# Fitting a minibinder to a glyoxalase-family protein

An exposed stretch of β-sheet poses a mixed chemical problem. Greasy and aromatic side chains lie among charged and hydroxyl groups, and a partner has to displace water without leaving polar atoms unsatisfied. Here the strands and nearby loops belong to a glyoxalase/fosfomycin resistance/dioxygenase domain-containing protein from the Rhizobium/Agrobacterium group, and the partner is an 87-residue minibinder. All structures and changes in binding are predicted, not measured.

Target sequence: MFGNNFSLSLSLFVAQGRERQTANFYKSVFGAEETNSYEMLHLMMIELQLGRIGLVVCGSDPKRERAPSYQGPFHPKTDGAVSAMFQLTVPDVEAVVDAAFEAGGMLRDNIQTDLQGRQVATIFDPAGHAWVLIEAEPRNGSAA

Starting binder: MSKFPLKLEFEDNVLKFDPDDKDLSLQSLRRMIQWALDQYFAENGEKLSKEKRAKVIKEQFSKMEEVHEALRKGEEVELKFPDPNEN

Co-folded model of the target and the binder:
Amino acid sequence: MFGNNFSLSLSLFVAQGRERQTANFYKSVFGAEETNSYEMLHLMMIELQLGRIGLVVCGSDPKRERAPSYQGPFHPKTDGAVSAMFQLTVPDVEAVVDAAFEAGGMLRDNIQTDLQGRQVATIFDPAGHAWVLIEAEPRNGSAA
Amino acid sequence: MSKFPLKLEFEDNVLKFDPDDKDLSLQSLRRMIQWALDQYFAENGEKLSKEKRAKVIKEQFSKMEEVHEALRKGEEVELKFPDPNEN
Repeated sequence: MFGNNFSLSLSLFVAQGRERQTANFYKSVFGAEETNSYEMLHLMMIELQLGRIGLVVCGSDPKRERAPSYQGPFHPKTDGAVSAMFQLTVPDVEAVVDAAFEAGGMLRDNIQTDLQGRQVATIFDPAGHAWVLIEAEPRNGSAA
Repeated sequence: MSKFPLKLEFEDNVLKFDPDDKDLSLQSLRRMIQWALDQYFAENGEKLSKEKRAKVIKEQFSKMEEVHEALRKGEEVELKFPDPNEN
């Protein structure tokens, strides 16, 4: 099957001063690889590679967010105050949730099992963005 | 091996690059220019028509390959954005 020429890179906006913590969360919890970073005034942009997806942590200037002419994006003001959720297939949901707690994230919902026997959980990262973690293989191995 | 973080200056509508970053990728440069455009429009967007904004975007990205080549050669280079008060 041929792929297309599309590729995806996501820029996730975070509160000023939270850029490094958030990037470190993605590195330690999701295994993302940091490829570059920039500093402009007191904001950072930290470029990561998460699998085949470019993932960029972008500091948000609170003065810019308040400007009448600014059209976004805005960082989450509370956990989950976002318009998007991301689904991430992982080998071990429990392990990732444990790593998330150690790195400053939190669990939104208890770990649940879907109809195929896969563990599923939703977490917030330290910036307030939401991630749905889905186990790559069913735990009971009964899938046909 | 690593040169992180790369330091950028954006002041008085001028984006200045760190001349020591000879290995900056074109993709990273594109992101830096986009970041500067967003800052420029946040500061000046009330003064700009939709057509003028599109022109600024096109003009700044049209310089990207020239800037990239200069950085790879270790040359001092900057990217100037228009004064929003000029026609």

Each round makes one binder mutation in the parent sequence, meaning the best design so far.

## Round 1: Arg31 to lysine

Owing to lysine in place of Arg31, in the binder's first helix, the complex is predicted to weaken. Neither version can be placed reliably on the target, so contacts cannot explain the loss. Arginine stays.

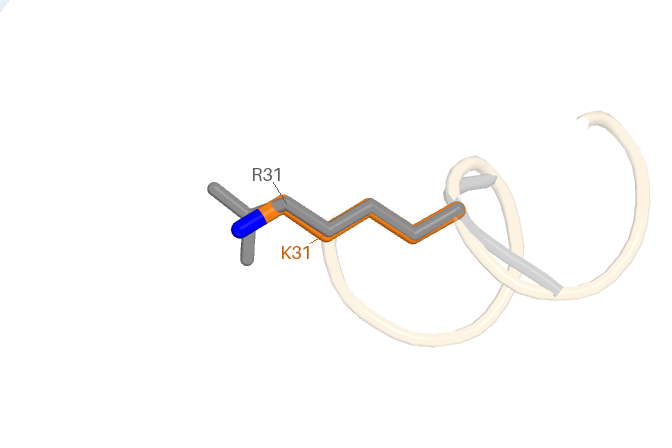
Lysine (orange) in place of Arg31 (gray), with the old binder laid onto the new pose and no target residue (otherwise blue) near enough to draw. Each close-up shows one of several predicted models, with close polar atoms joined by dashes; the text follows the consensus of the predictions, so the two can differ.

## Round 2: Arg31 to asparagine

For asparagine in place of Arg31, predicted binding is about flat. The amide hydrogen-bonds to target Glu47, but the parent sequence has no dependable pose for comparison. The mutation is not kept.

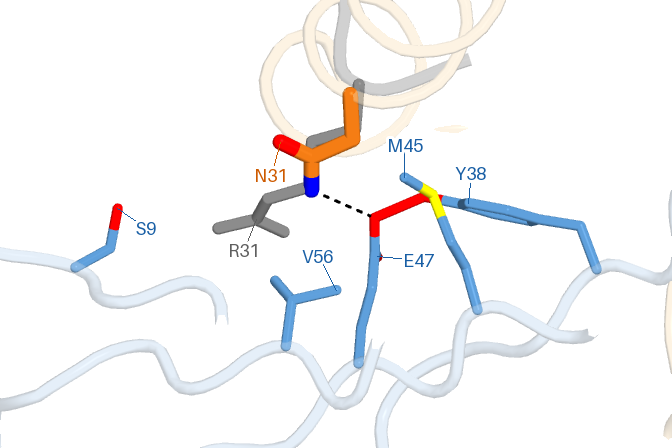
Asparagine in place of Arg31, with target Ser9, Tyr38, Met45, Glu47 and Val56.

## Round 3: Leu6 to isoleucine

Modelled with isoleucine in place of Leu6, the binder performs like the parent sequence. Moving the branch point of this loop side chain leaves the docking just as uncertain, and leucine remains.

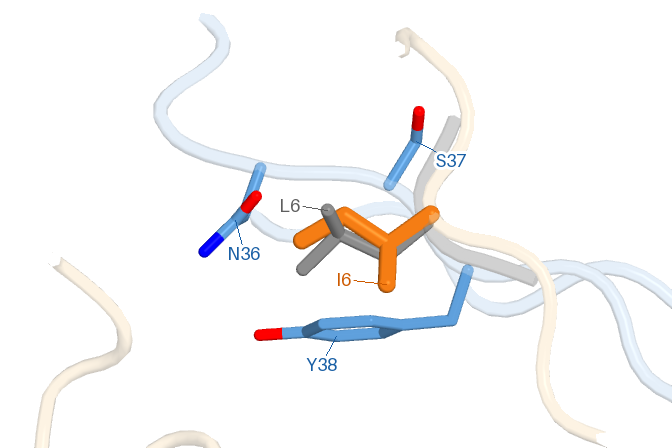
Isoleucine in place of Leu6, with target Asn36, Ser37 and Tyr38.

## Round 4: Asp38 to tyrosine

Carrying tyrosine in place of Asp38, the binder is expected to bind more strongly. It now has a defined pose, with the new ring reaching from the first helix to target Phe13, Tyr70 and Pro73. Those rings plausibly suit an aromatic neighbour better than a carboxylate, which is costly to strip of water. This becomes the parent sequence.

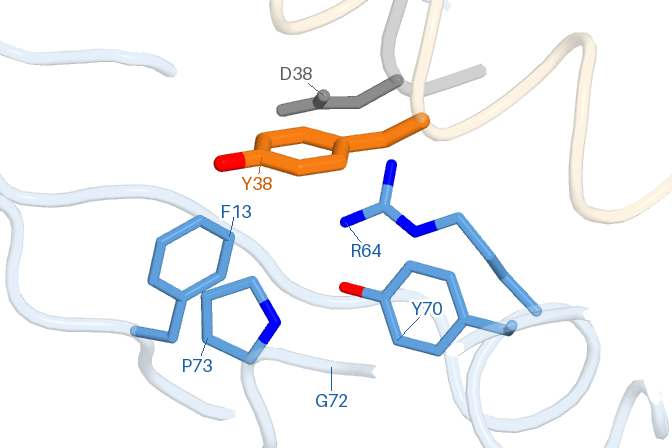
Tyrosine in place of Asp38, with target Phe13, Arg64, Tyr70 and Pro73.

## Round 5: Pro5 to serine

With serine in place of Pro5, the modelled complex weakens sharply. The loop proline rests against target Ser37, Tyr38 and Met44, whereas the variant has no trustworthy pose. Serine probably gives up both nonpolar contact and backbone stiffness, and proline is retained.

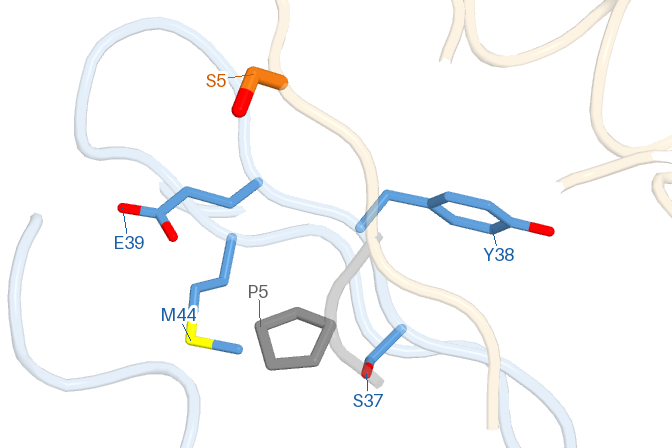
Serine in place of Pro5, overlaid on the earlier pose, with target Ser37, Tyr38, Glu39 and Met44.

## Round 6: Gln39 to tyrosine

The prediction for tyrosine in place of Gln39 is that binding falls steeply. Glutamine, on the first helix, lies against target Leu41, and the variant no longer docks convincingly. A bulky, rigid ring may not fit where a flexible chain does. The mutation is dropped.

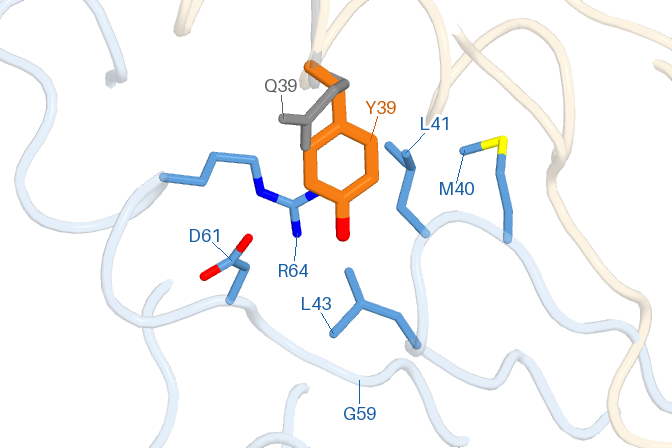
Tyrosine in place of Gln39, overlaid on the earlier pose, with target Leu41, Asp61 and Arg64.

## Round 7: Gly45 to tyrosine

Computed with tyrosine in place of Gly45, the binder falls far short of the parent sequence. This first-helix glycine only grazes target Ser69, yet the variant's placement becomes uncertain. Crowding against the target loop is possible, though no contact demonstrates it. Glycine stays.

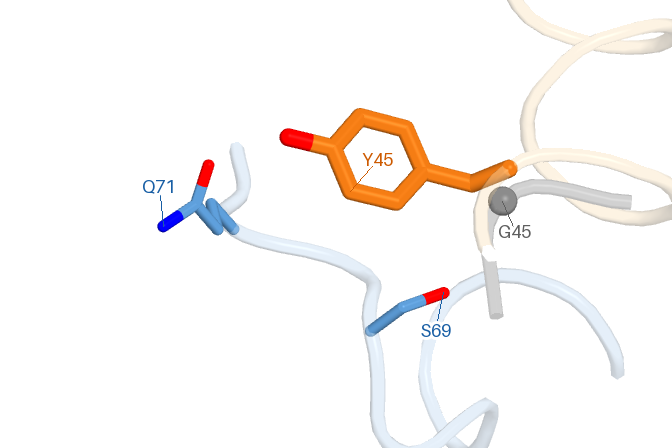
Tyrosine in place of Gly45, with target Ser69 and Gln71.

## Round 8: Arg31 to lysine

Carrying lysine in place of Arg31, now alongside its own Tyr38, the binder is predicted to be far weaker. Arginine hydrogen-bonds to target Ser9, lies across Met45 and Val56, and forms a salt bridge with Glu47. The lysine variant finds no reliable pose. Charge alone seems insufficient here, perhaps because lysine lacks the reach and broad hydrogen-bonding edge of arginine, which is kept.

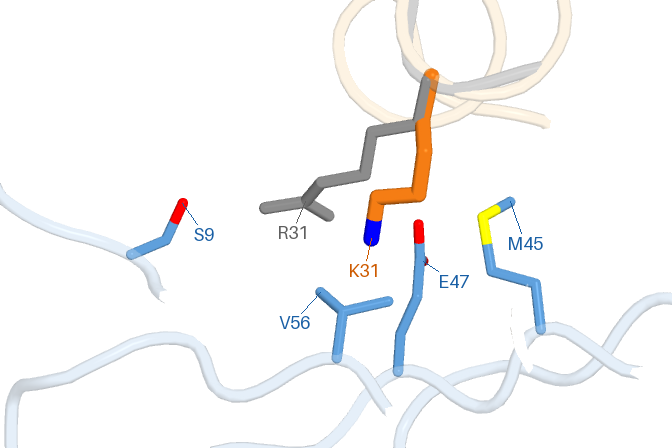
Lysine in place of Arg31, overlaid on the earlier pose, with target Ser9, Met45, Glu47 and Val56.

## Round 9: Asp21 to phenylalanine

Owing to phenylalanine in place of Asp21, the predicted complex strengthens greatly. The loop aspartate hardly reaches target Tyr38, while phenylalanine settles against it. Covering that ring with a nonpolar face is the likely benefit, and the mutation is carried forward.

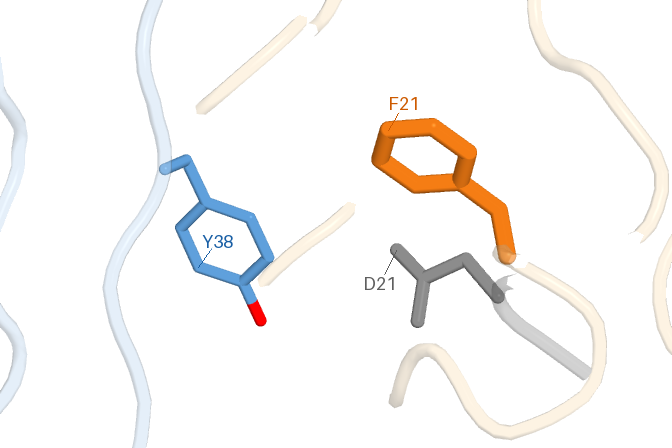
Phenylalanine in place of Asp21, with target Tyr38.

## Round 10: Phe4 to glutamate

For glutamate in place of Phe4, computed binding is essentially level. Either loop residue merely brushes target Ser37, which may be why so drastic a chemical change matters little. The parent sequence keeps phenylalanine.

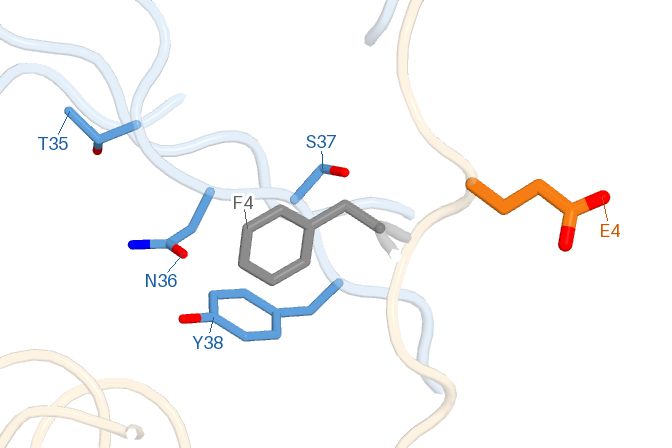
Glutamate in place of Phe4, with target Thr35, Asn36, Ser37 and Tyr38.

## Round 11: Trp35 to isoleucine

Modelled with isoleucine in place of Trp35, the binder underperforms the parent sequence. From the first helix, the indole spans target Tyr38, Glu39, Met40, Leu43, Met44 and Met45. Isoleucine keeps only Met40 and Met45 of these, adding target Phe13.

Binder Leu8 gains contact with target Tyr38, but binder Leu6 and Leu24 lose it, and Leu6 gives up its backbone hydrogen bond to target Ser37. The smaller side chain apparently underfills the patch and unsettles its neighbours. Tryptophan stays.

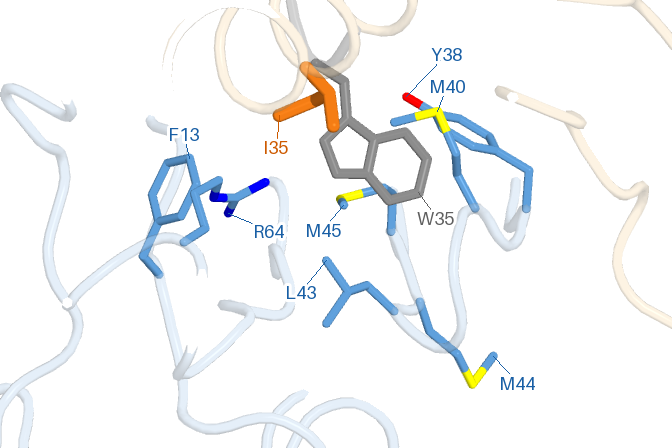
Isoleucine in place of Trp35, with target Phe13, Tyr38, Met40, Leu43, Met44 and Met45.

## Round 12: Met32 to leucine

Carrying leucine in place of Met32, the binder is expected to hold more tightly. This first-helix position keeps its contact with target Tyr38 and adds Met45. Binder Pro5 also gains target Glu39, and binder Leu8 gains target Tyr38. Branched, less flexible leucine probably fits this nonpolar spot more snugly. It joins the parent sequence.

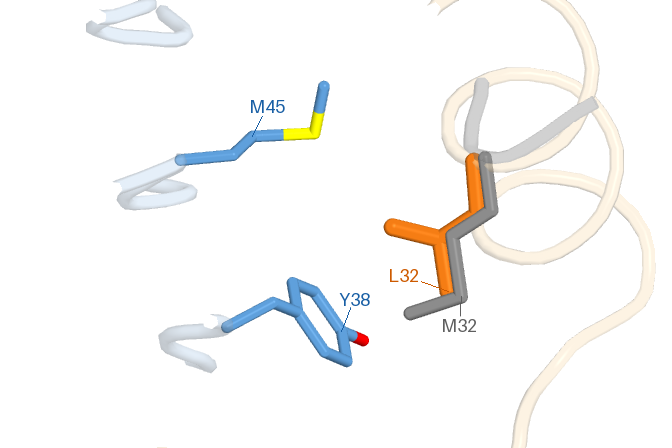
Leucine in place of Met32, with target Tyr38 and Met45.

## Round 13: Leu15 to phenylalanine

With phenylalanine in place of Leu15, on the binder's second strand, the computed complex weakens. The ring presses on target Met40, which leucine only skims, and binder Gln39 gains a hydrogen bond to target Asp61. However, binder Ala42 loses its backbone hydrogen bond to target Ser69. The added bulk may shift the helix, and leucine is retained.

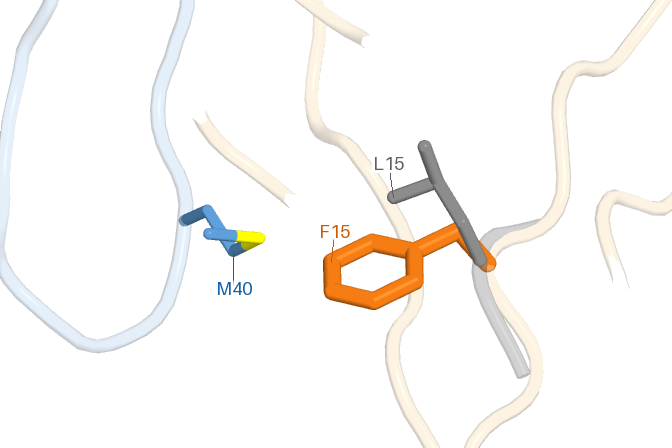
Phenylalanine in place of Leu15, with target Met40.

## Round 14: Ser28 to aspartate

For aspartate in place of Ser28, predicted binding is down. The first-helix serine hydrogen-bonds to target Tyr38 and Glu47. Aspartate bonds to target Asn36 and Tyr38 and leans on the latter, but brings negative charge close to Glu47. Binder Arg31 also loses touch with target Val56. Repulsion likely outweighs the new contacts, so serine remains.

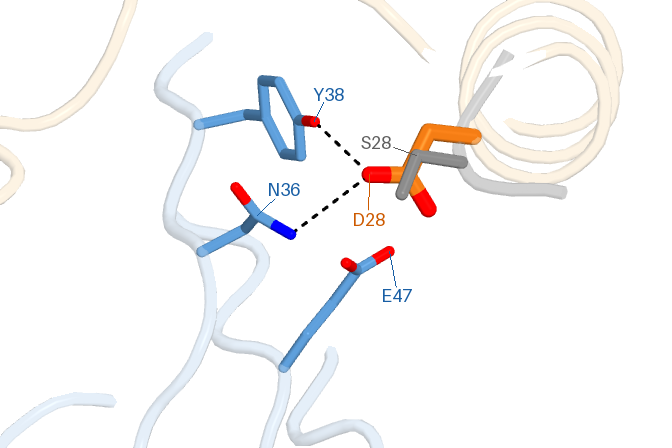
Aspartate in place of Ser28, with target Asn36, Tyr38 and Glu47.

## Round 15: Arg31 to glycine

Computed with glycine in place of Arg31, the binder trails the parent sequence. Arginine's links to target Ser9, Glu47 and Val56 vanish, leaving a faint touch on Met45. Binder Phe4 also loses target Asn36, and binder Leu8 loses target Tyr38. These losses probably explain the drop, and glycine is rejected.

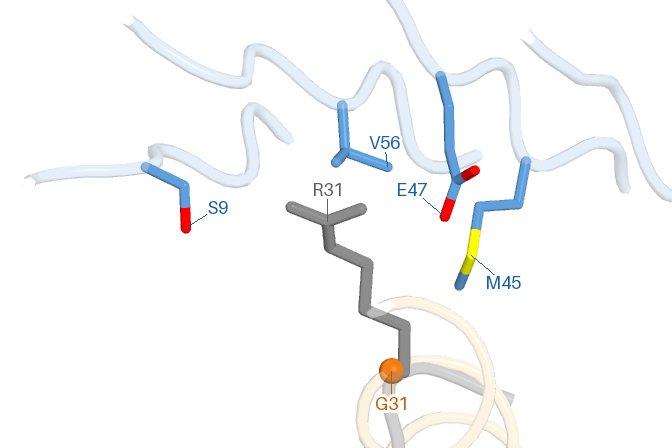
Glycine in place of Arg31, with target Ser9, Met45, Glu47 and Val56.

## Round 16: Gln39 to glutamate

Carrying glutamate in place of Gln39, the binder is predicted to be stronger. Nearly identical in shape, glutamate preserves the contact with target Leu41 and adds a salt bridge to target Arg64. Complementary charge without extra bulk is the likely advantage, and the mutation is kept.

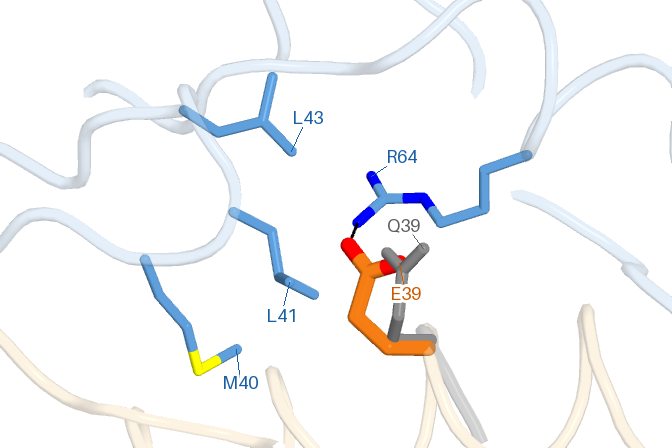
Glutamate in place of Gln39, with target Met40, Leu41, Leu43 and Arg64.

## Round 17: Arg53 to glutamine

With glutamine in place of Arg53, in the second helix, the modelled complex holds much as before. Arginine hydrogen-bonds to the backbone of target Ser69, whereas glutamine makes no lasting contact. Binder Phe4 also slips off target Ser37. Both interactions appear dispensable, but the parent sequence is unchanged.

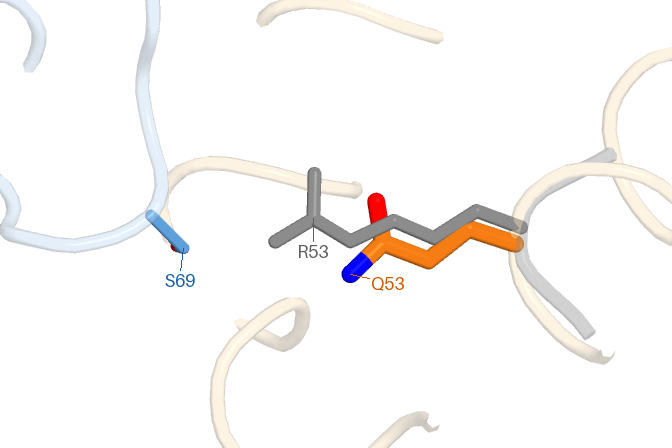
Glutamine in place of Arg53, with target Ser69.

## What the target wants

The best design comes from round 16 and carries Phe21, Leu32, Tyr38 and Glu39. It is predicted to bind far better than the start, with a confidently modelled interface.

Final binder: MSKFPLKLEFEDNVLKFDPDFKDLSLQSLRRLIQWALYEYFAENGEKLSKEKRAKVIKEQFSKMEEVHEALRKGEEVELKFPDPNEN

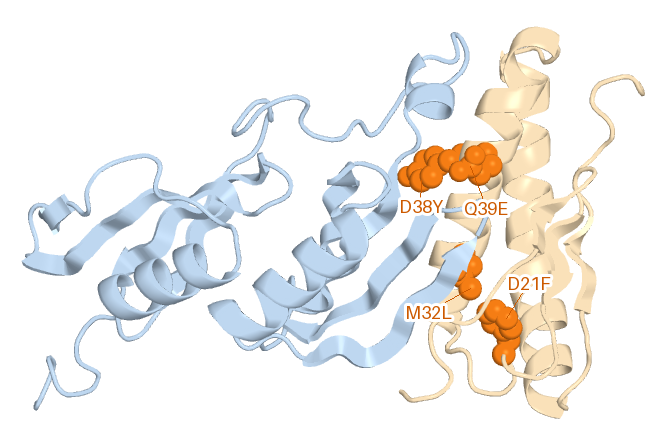
The final complex, with the target pale blue, the binder pale orange and side chains that differ from the start as orange spheres.

The predictions favor an interface built on the binder's first helix. It needs a broad aromatic at 35 over the target's methionine-rich strands, a compact hydrophobe at 32, and an aromatic at 38 against target Phe13, Tyr70 and Pro73. Among polar groups, the models prefer binder Ser28 and Arg31 facing target Glu47, and binder Glu39 facing target Arg64.

In the binder's loops, they favor Pro5 and Phe21 against target Tyr38, while the backbones of binder Leu6 and Leu8 pair with the target strand at Ser37 and Glu39. Binder positions 4 and 53 each tolerate the one substitution tried.

The predictions argue against shrinking binder Trp35, using serine at 5 or lysine or glycine at 31, placing an acid beside target Glu47, and adding aromatic bulk at binder positions 15, 39 or 45.